# Reading a minibinder's interface with RFNG

The starting design is a 63-residue minibinder that lays its fourth strand alongside a strand of its target, the RFNG O-fucosylpeptide 3-beta-N-acetylglucosaminyltransferase from Percomorphaceae.

Target sequence: GVLHRDKFLSVCCRWFCHVDDDNYVILPSLLKLLSSYHHSQDVYLGRPMMDRSVMVSVRFWFATGGAGFCISRGLALKMSPWASLGNFISTAEKIRLPDDCTIGYIIEALLEVTLTHTHLFHSHLENLQKLPTDTVLDQVTLSYGGFENTRNVVGLVGGFSLTEDPTRFKTVHCLLYPDTYWCPKLKGGHRH

Starting binder: MFIEKFKKAKVVNETKNGLTVYDLKGKLVVVDKRVGGIRIFDKDDDDDIDAASKLIKLDLEDD

A model of the two together, with the target as the first chain:
């Protein structure tokens, strides 16, 4: 079931993070961010969004799943009453909200642990073109969206056309890791 | 979307079921592409190494 994949109950890791399939994760930046917190404390990190459960009339902050989020070992252990095989599904059905909101409800409303707001995680709900280009490589996650009439991507320019790199993730990757075999030689060279 | 192999991070294991284990800055970073999961362990902690090994072993057995 849902609880058997990537669940904090089955393995006691220091940090558990979730990202969406449209995220690019900058692992060194993630590790740098996590080093500012202690894994044994109650830590919930992400890009904040507020929601309200109509079924329980509660307003709470949650880490939007489209930006990715992280949970410490200490917090994950406290979530176990609601994260077991059937209890998470039962909670999600009770409040009638998506999984990221359900996680936020458990953490903020039930456990009374406050989301640590971080703007280093990004989703396609933001205007990614407005992210200052000199800060892109310092972010923890990036995203993309908007394919029909307007592209919602980071504003970096590199050795790839928009046709070759419609998400701009190839450009980001090659700036971080220029020795990657499929990256063009950007400095002093021409694309092949 | 997950980081491909790169020179500054050593891939220490890959399973056929989609787990990739990176050795980066003293951490083992286990990435599960199937669900977008990232689990982080400390290489210098024996309990963390045991937990990471158990995770990898369970995935290999779950062919």
């Amino acid at each position: 079931g849902v609880l058997h994949r990537d669940k904090f109950l089955s393995v006691c890791c220091r940090w558990f993070c979730h990202v969406d399939d449209d995220n690019y994760v900058i692992l060194p930046s993630l590790l740098k961010l996590l080093s500012s917190y202690h894994h044994s404390q109650d830590v919930y990190l992400g890009r904040p969004m507020m929601d309200r459960s109509v079924m329980v009339s509660v307003r709470f902050w949650f880490a939007t799943g489209g930006a990715g989020f992280c949970i410490s070992r200490g917090l994950a252990l406290k979530m176990s009453p609601w994260a077991s095989l059937g209890n998470f599904i039962s909670t999600a059905e009770k409040i009638r909200l998506p999984d990221d909101c359900t996680i936020g409800y458990i953490i903020e409303a039930l456990l009374e642990v406050t989301l640590t707001h971080t703007h280093l995680f990004h989703s396609h709900l933001e205007n990614l073109q407005k992210l200052p280009t000199d800060t892109v490589l310092d972010q923890v996650t990036l995203s993309y969206g908007g394919f029909e009439n307007t592209r919602n991507v980071v504003g970096l320019v590199g050795g790839f056309s928009l046709t070759e790199d419609p998400t701009r993730f190839k450009t980001v990757h090659c700036l971080l890791y220029p020795d990657t075999y499929w990256c063009p030689k950007l400095k002093g060279g021409h694309r092949h | 979307m997950f980081i491909e192999k790169f020179k500054k991070a050593k891939v220490v294991n890959e399973t056929k079921n989609g787990l990739t284990v990176y050795d980066l800055k003293g951490k083992l970073v286990v990435v599960d592409k199937r669900v977008g999961g990232i689990r982080i362990f400390d290489k210098d902690d024996d309990d963390d190494i045991d937990a990471a090994s158990k995770l990898i072993k369970l995935d290999l057995e779950d062919d």

Binder Gly36, Ile38 and Ile40 form backbone hydrogen bonds along target Arg14 to Val19. Beside them, binder Tyr22, Leu24 and Val29 cover a target helix bearing Leu27 and Leu31, while binder Asp42, Asp45 and Asp48 form salt bridges with target Arg14.

All structures here are modeled, and every verdict on binding is a computed prediction rather than a measurement. Each mutant is compared with the baseline, the best design so far, and every swap is in the binder.

## The N-terminal loop and the pairing strand

What happens when Glu4 is swapped to Ser?

Prediction: Computed binding is essentially unchanged, so the baseline stays. In this loop, Glu4 only grazes target His173, and serine only grazes target Tyr24. Neither appears to contribute much, and the ranking holds even though binder Val29 loses contact with target Leu27.

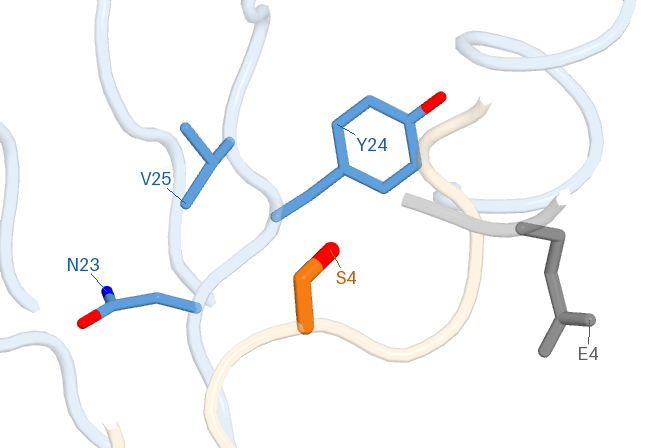
Glu4 to Ser near target Asn23, Tyr24 and Val25, with the old side chain gray, the new one orange and target residues blue. Each close-up shows one of several predicted models, with close polar atoms joined by dashes; the text follows the consensus of the predictions, so the two can differ.

How does Ile40 to Glu fare?

Prediction: The mutant ranks far worse and is dropped. Ile40 reaches from the pairing strand to target Trp15, Leu30 and Leu31. With glutamate, the binder cannot be placed reliably, plausibly because this greasy patch offers nothing to offset burying a charge.

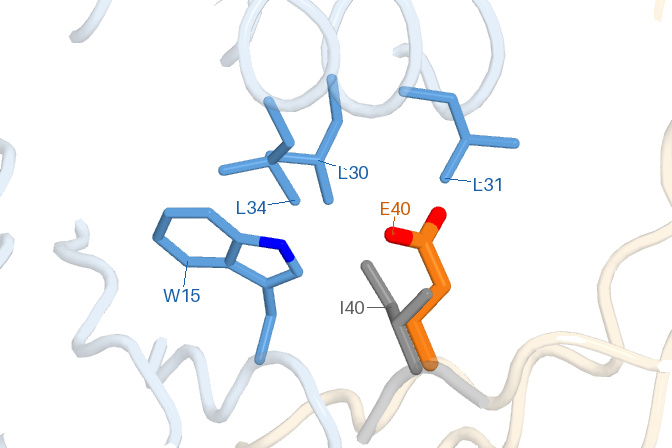
Ile40 to Glu, overlaid on the baseline pose, with target Trp15, Leu30, Leu31 and Leu34.

## The leucine patch and the acidic cluster

What follows from Val29 to Ala together with Asp48 to Ala?

Prediction: Predicted binding is much weaker, and neither swap is kept. On the third strand, Ala29 still meets target Leu27 but no longer reaches Leu31. In the binder's helix, Ala48 gives up salt bridges to target Arg14 and Arg73 and merely brushes Cys12. The pose also shifts, and the cost cannot be divided between the swaps.

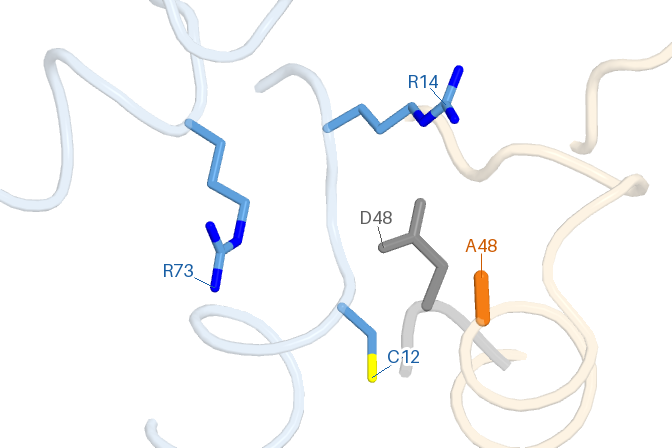
Asp48 to Ala, with target Cys12, Arg14 and Arg73.

What does Val29 to Thr do?

Prediction: Computed binding goes down sharply, so valine stays. Val29 rests against target Leu27 and Leu31, whereas the mutant has no dependable pose. Threonine has nearly the same shape but replaces a methyl with a hydroxyl, which suggests that this site needs a nonpolar surface.

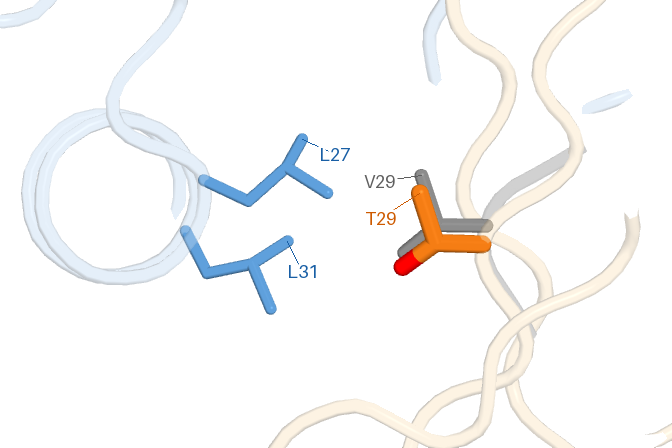
Val29 to Thr, overlaid on the baseline pose, with target Leu27 and Leu31.

## In and around the pairing strand

Where does Arg39 to Phe rank?

Prediction: It ranks better and becomes the baseline. Arginine forms a salt bridge with target Asp6 and a hydrogen bond to the backbone of Lys7. Phenylalanine gives these up, keeps contact with target Cys13 and Phe16, and adds Phe8, so a ring may suit these nonpolar neighbors better. Elsewhere, binder Lys25 meets target Pro28, and binder Asp32 pairs with target Lys7, although binder Arg34 brings a like charge near that lysine.

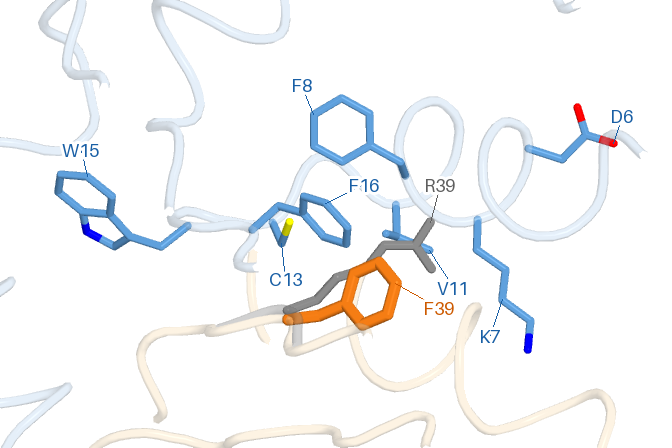
Arg39 to Phe, with target residues including Asp6, Lys7, Phe8, Cys13 and Phe16.

What is the effect of Phe6 to Met plus Ile38 to Ala?

Prediction: The pair is expected to reduce affinity and is discarded. Loop residue 6 trades target Tyr177 for Leu27. Ala38 preserves the backbone hydrogen bond with target Cys17 but loses isoleucine's packing against Cys17, Val25 and Leu30. A gap beside the paired strands is a plausible cause, though either swap could contribute.

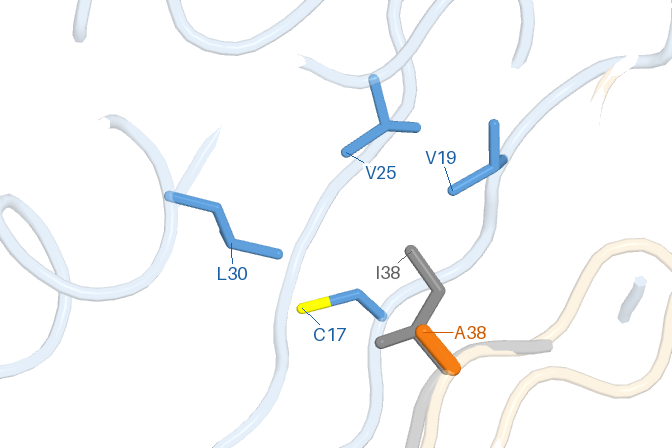
Ile38 to Ala, with target Cys17, Val19, Val25 and Leu30.

How do Asn13 to Ala and Gly37 to Ala fare together?

Prediction: Predicted binding is stronger, and both swaps join Phe39 in the baseline. Position 13, on the first strand, has no lasting target contact in either form. Gly37 only skims target Phe16 and Cys17, while alanine settles against Phe16. The added methyl may fill space and steady the strand, but neither swap is tested alone. Binder Glu4 and Phe6 also gain contacts with target Trp182 and Leu27 respectively, while Phe39 leaves target Phe8 and the Asp32 salt bridge disappears.

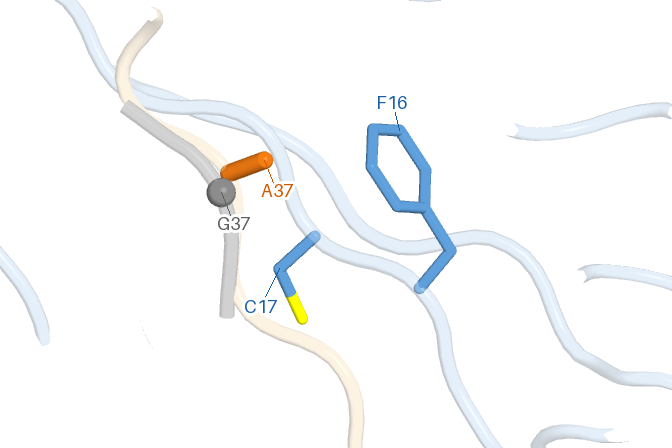
Gly37 to Ala, with target Phe16 and Cys17.

What does Phe39 to Arg do in this baseline?

Prediction: Computed binding goes down, so phenylalanine stays. Both residues lie against target Cys13 and Phe16, but arginine does not recover its earlier salt bridge, and binder Phe2 loses a backbone hydrogen bond with target Val25. The ring is thus preferred even without its contact with target Phe8.

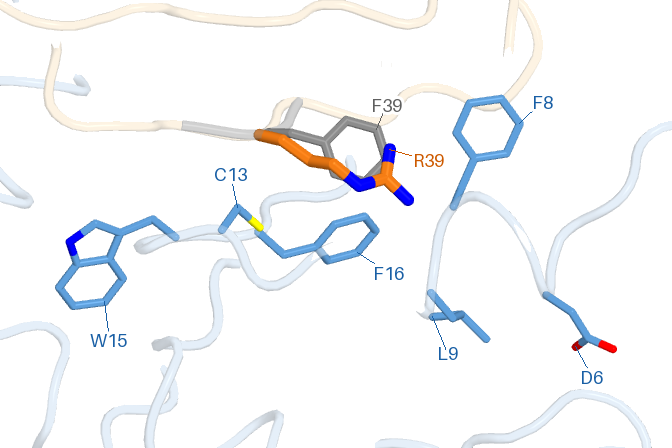
Phe39 to Arg, with target residues including Asp6, Phe8, Cys13 and Phe16.

What comes of Arg34 to Lys?

Prediction: The mutant ranks about level and is not adopted. Neither side chain holds a steady target contact from this loop, and the charge is conserved. Neighboring Val35 loses its hydrogen bond to target His18 at no evident cost.

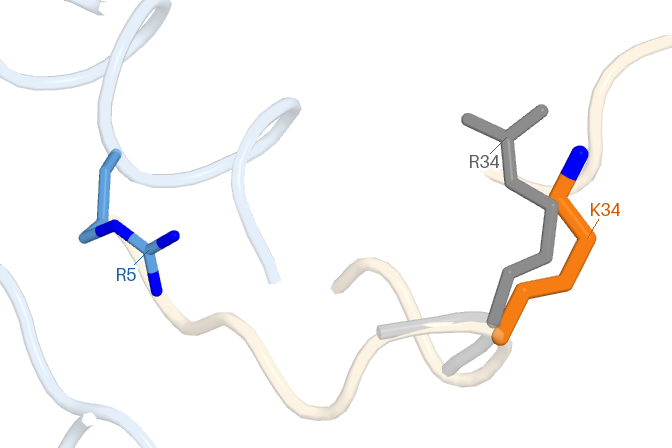
Arg34 to Lys, with target Arg5.

## Around target Arg14 and Leu31

How does Asp48 to Thr compare?

Prediction: Predicted binding is weaker, and aspartate is retained. Asp48 forms salt bridges with target Arg14 and Arg73, whereas neutral threonine has only a glancing contact with Cys12. This single swap supports the inference that negative charge is useful here.

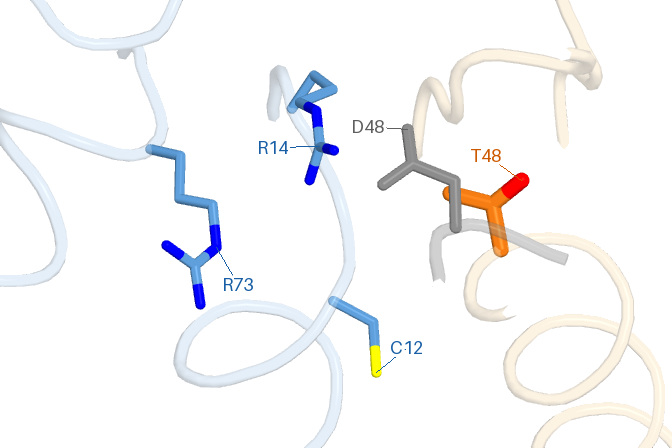
Asp48 to Thr, with target Cys12, Arg14 and Arg73.

What happens with Ile40 to Ala?

Prediction: This swap is expected to reduce affinity greatly and is rejected. The mutant has no reliable pose, and a methyl is probably too short to replace isoleucine against target Trp15, Leu30 and Leu31. Taken with the glutamate mutant, this suggests that position 40 needs both bulk and hydrophobicity.

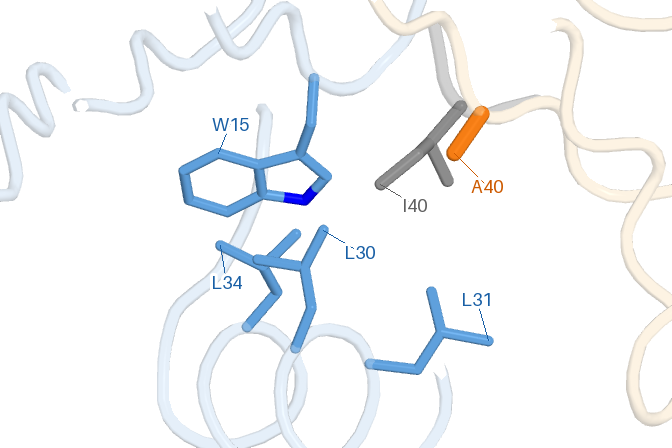
Ile40 to Ala, overlaid on the baseline pose, with target Trp15, Leu30, Leu31 and Leu34.

Where does Lys5 to Asn with Lys27 to Phe land?

Prediction: Computed binding holds about steady, leaving the baseline in place. Loop residue 5 stays at the fringe, near target His173. On the third strand, Phe27 touches target Leu31 as lysine does and removes a positive charge near target Arg14. That looks helpful, and the contacts do not explain why the pair brings no gain.

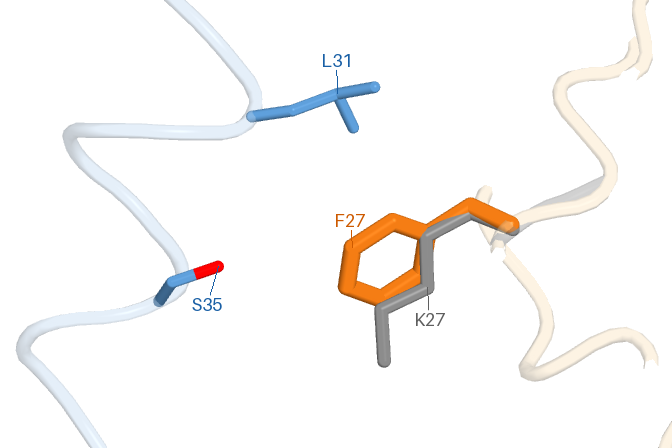
Lys27 to Phe, with target Leu31 and Ser35.

What is the result of Phe41 to Asn?

Prediction: It ranks worse, so Phe41 remains. The ring, on the pairing strand, covers target Cys12 and Cys13. Asparagine keeps Cys13 and adds a hydrogen bond to the backbone of target Arg14. That bond apparently does not repay the lost packing, which extends to binder Tyr22 on target Leu27 and binder Ala37 on target Phe16.

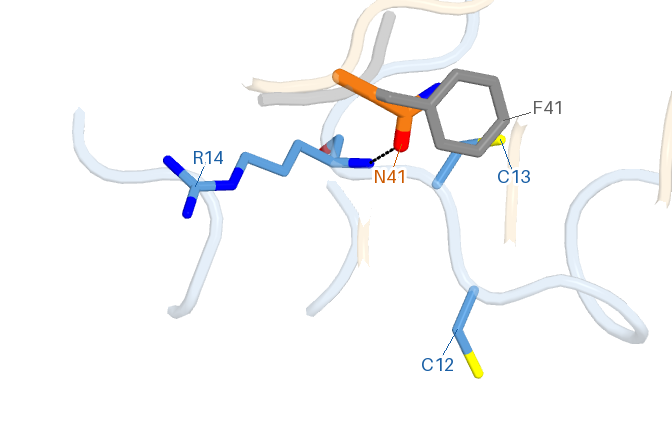
Phe41 to Asn, with target Cys12, Cys13 and Arg14.

What do Tyr22 to Asp and Asp42 to Met do together?

Prediction: Predicted binding is far weaker, and both are dropped. On the second strand, Tyr22 leans on target Leu27, while aspartate finds no steady partner. Met42 still lies against target Arg14 but cannot form the salt bridge that Asp42 makes. Lost packing, lost charge pairing or both may be responsible.

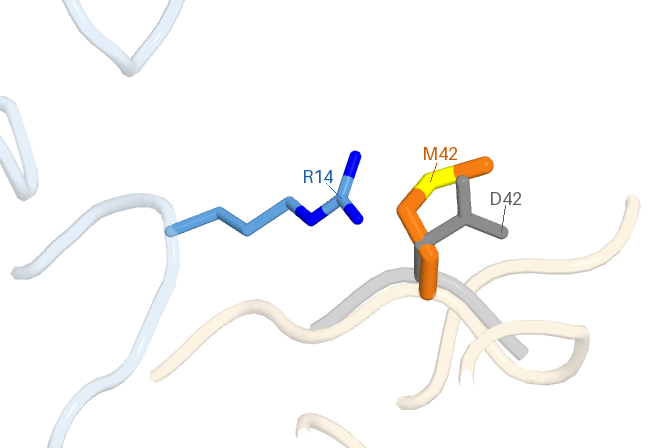
Asp42 to Met, with target Arg14.

How does Ile3 to Leu with Leu24 to Arg turn out?

Prediction: Computed binding goes down, and the baseline stands. Loop residue 3 keeps target Val25 but loses Leu27. On the second strand, Leu24 spans target Leu27, Pro28 and Leu31, whereas arginine meets only Pro28. Charge probably suits this patch poorly, but the binder's N-terminal loop also loses contacts, so neither swap can be singled out.

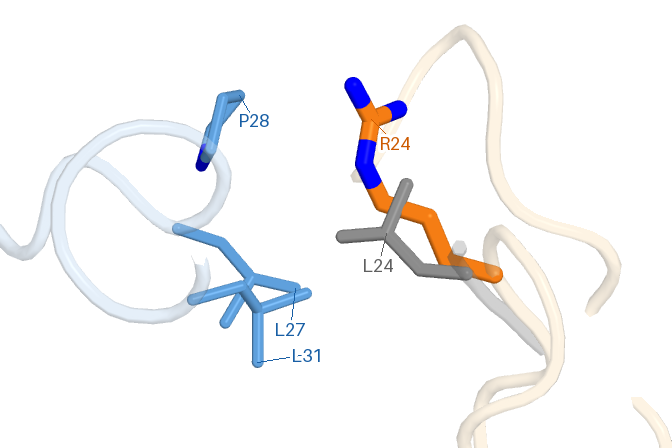
Leu24 to Arg, with target Leu27, Pro28 and Leu31.

## The whole interface

The best design overall carries Asn13 to Ala, Gly37 to Ala and Arg39 to Phe. It ranks better than the start, and its interface is predicted with confidence.

Final binder: MFIEKFKKAKVVAETKNGLTVYDLKGKLVVVDKRVGAIFIFDKDDDDDIDAASKLIKLDLEDD

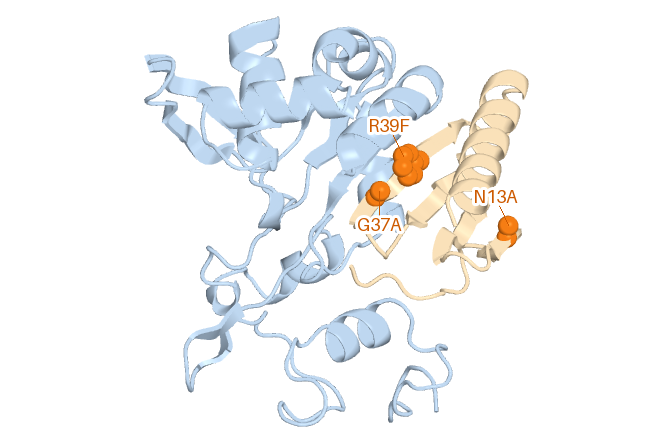
The final complex, with the target pale blue, the binder pale orange and side chains that differ from the start as orange spheres.

The predictions favor a binder strand paired with target Arg14 to Val19 and lined with nonpolar side chains. Single swaps support a bulky hydrophobe at binder position 40 and phenylalanine at 39 and 41. Support for Ala37 and Ile38 comes only from paired swaps.

Against target Leu27, Pro28 and Leu31, they favor hydrophobic cover from binder Val29 and, less certainly, Tyr22 and Leu24. Near target Arg14 and Arg73 they favor negative charge, most clearly at binder Asp48, with Asp42 and Asp45 also pairing with Arg14.

Binder positions 4, 5, 27 and 34 tolerate the swaps tried. The predictions argue against shrinking the central hydrophobes, putting polar or charged groups on the leucine patch, and neutralizing the aspartates that face the target's arginines.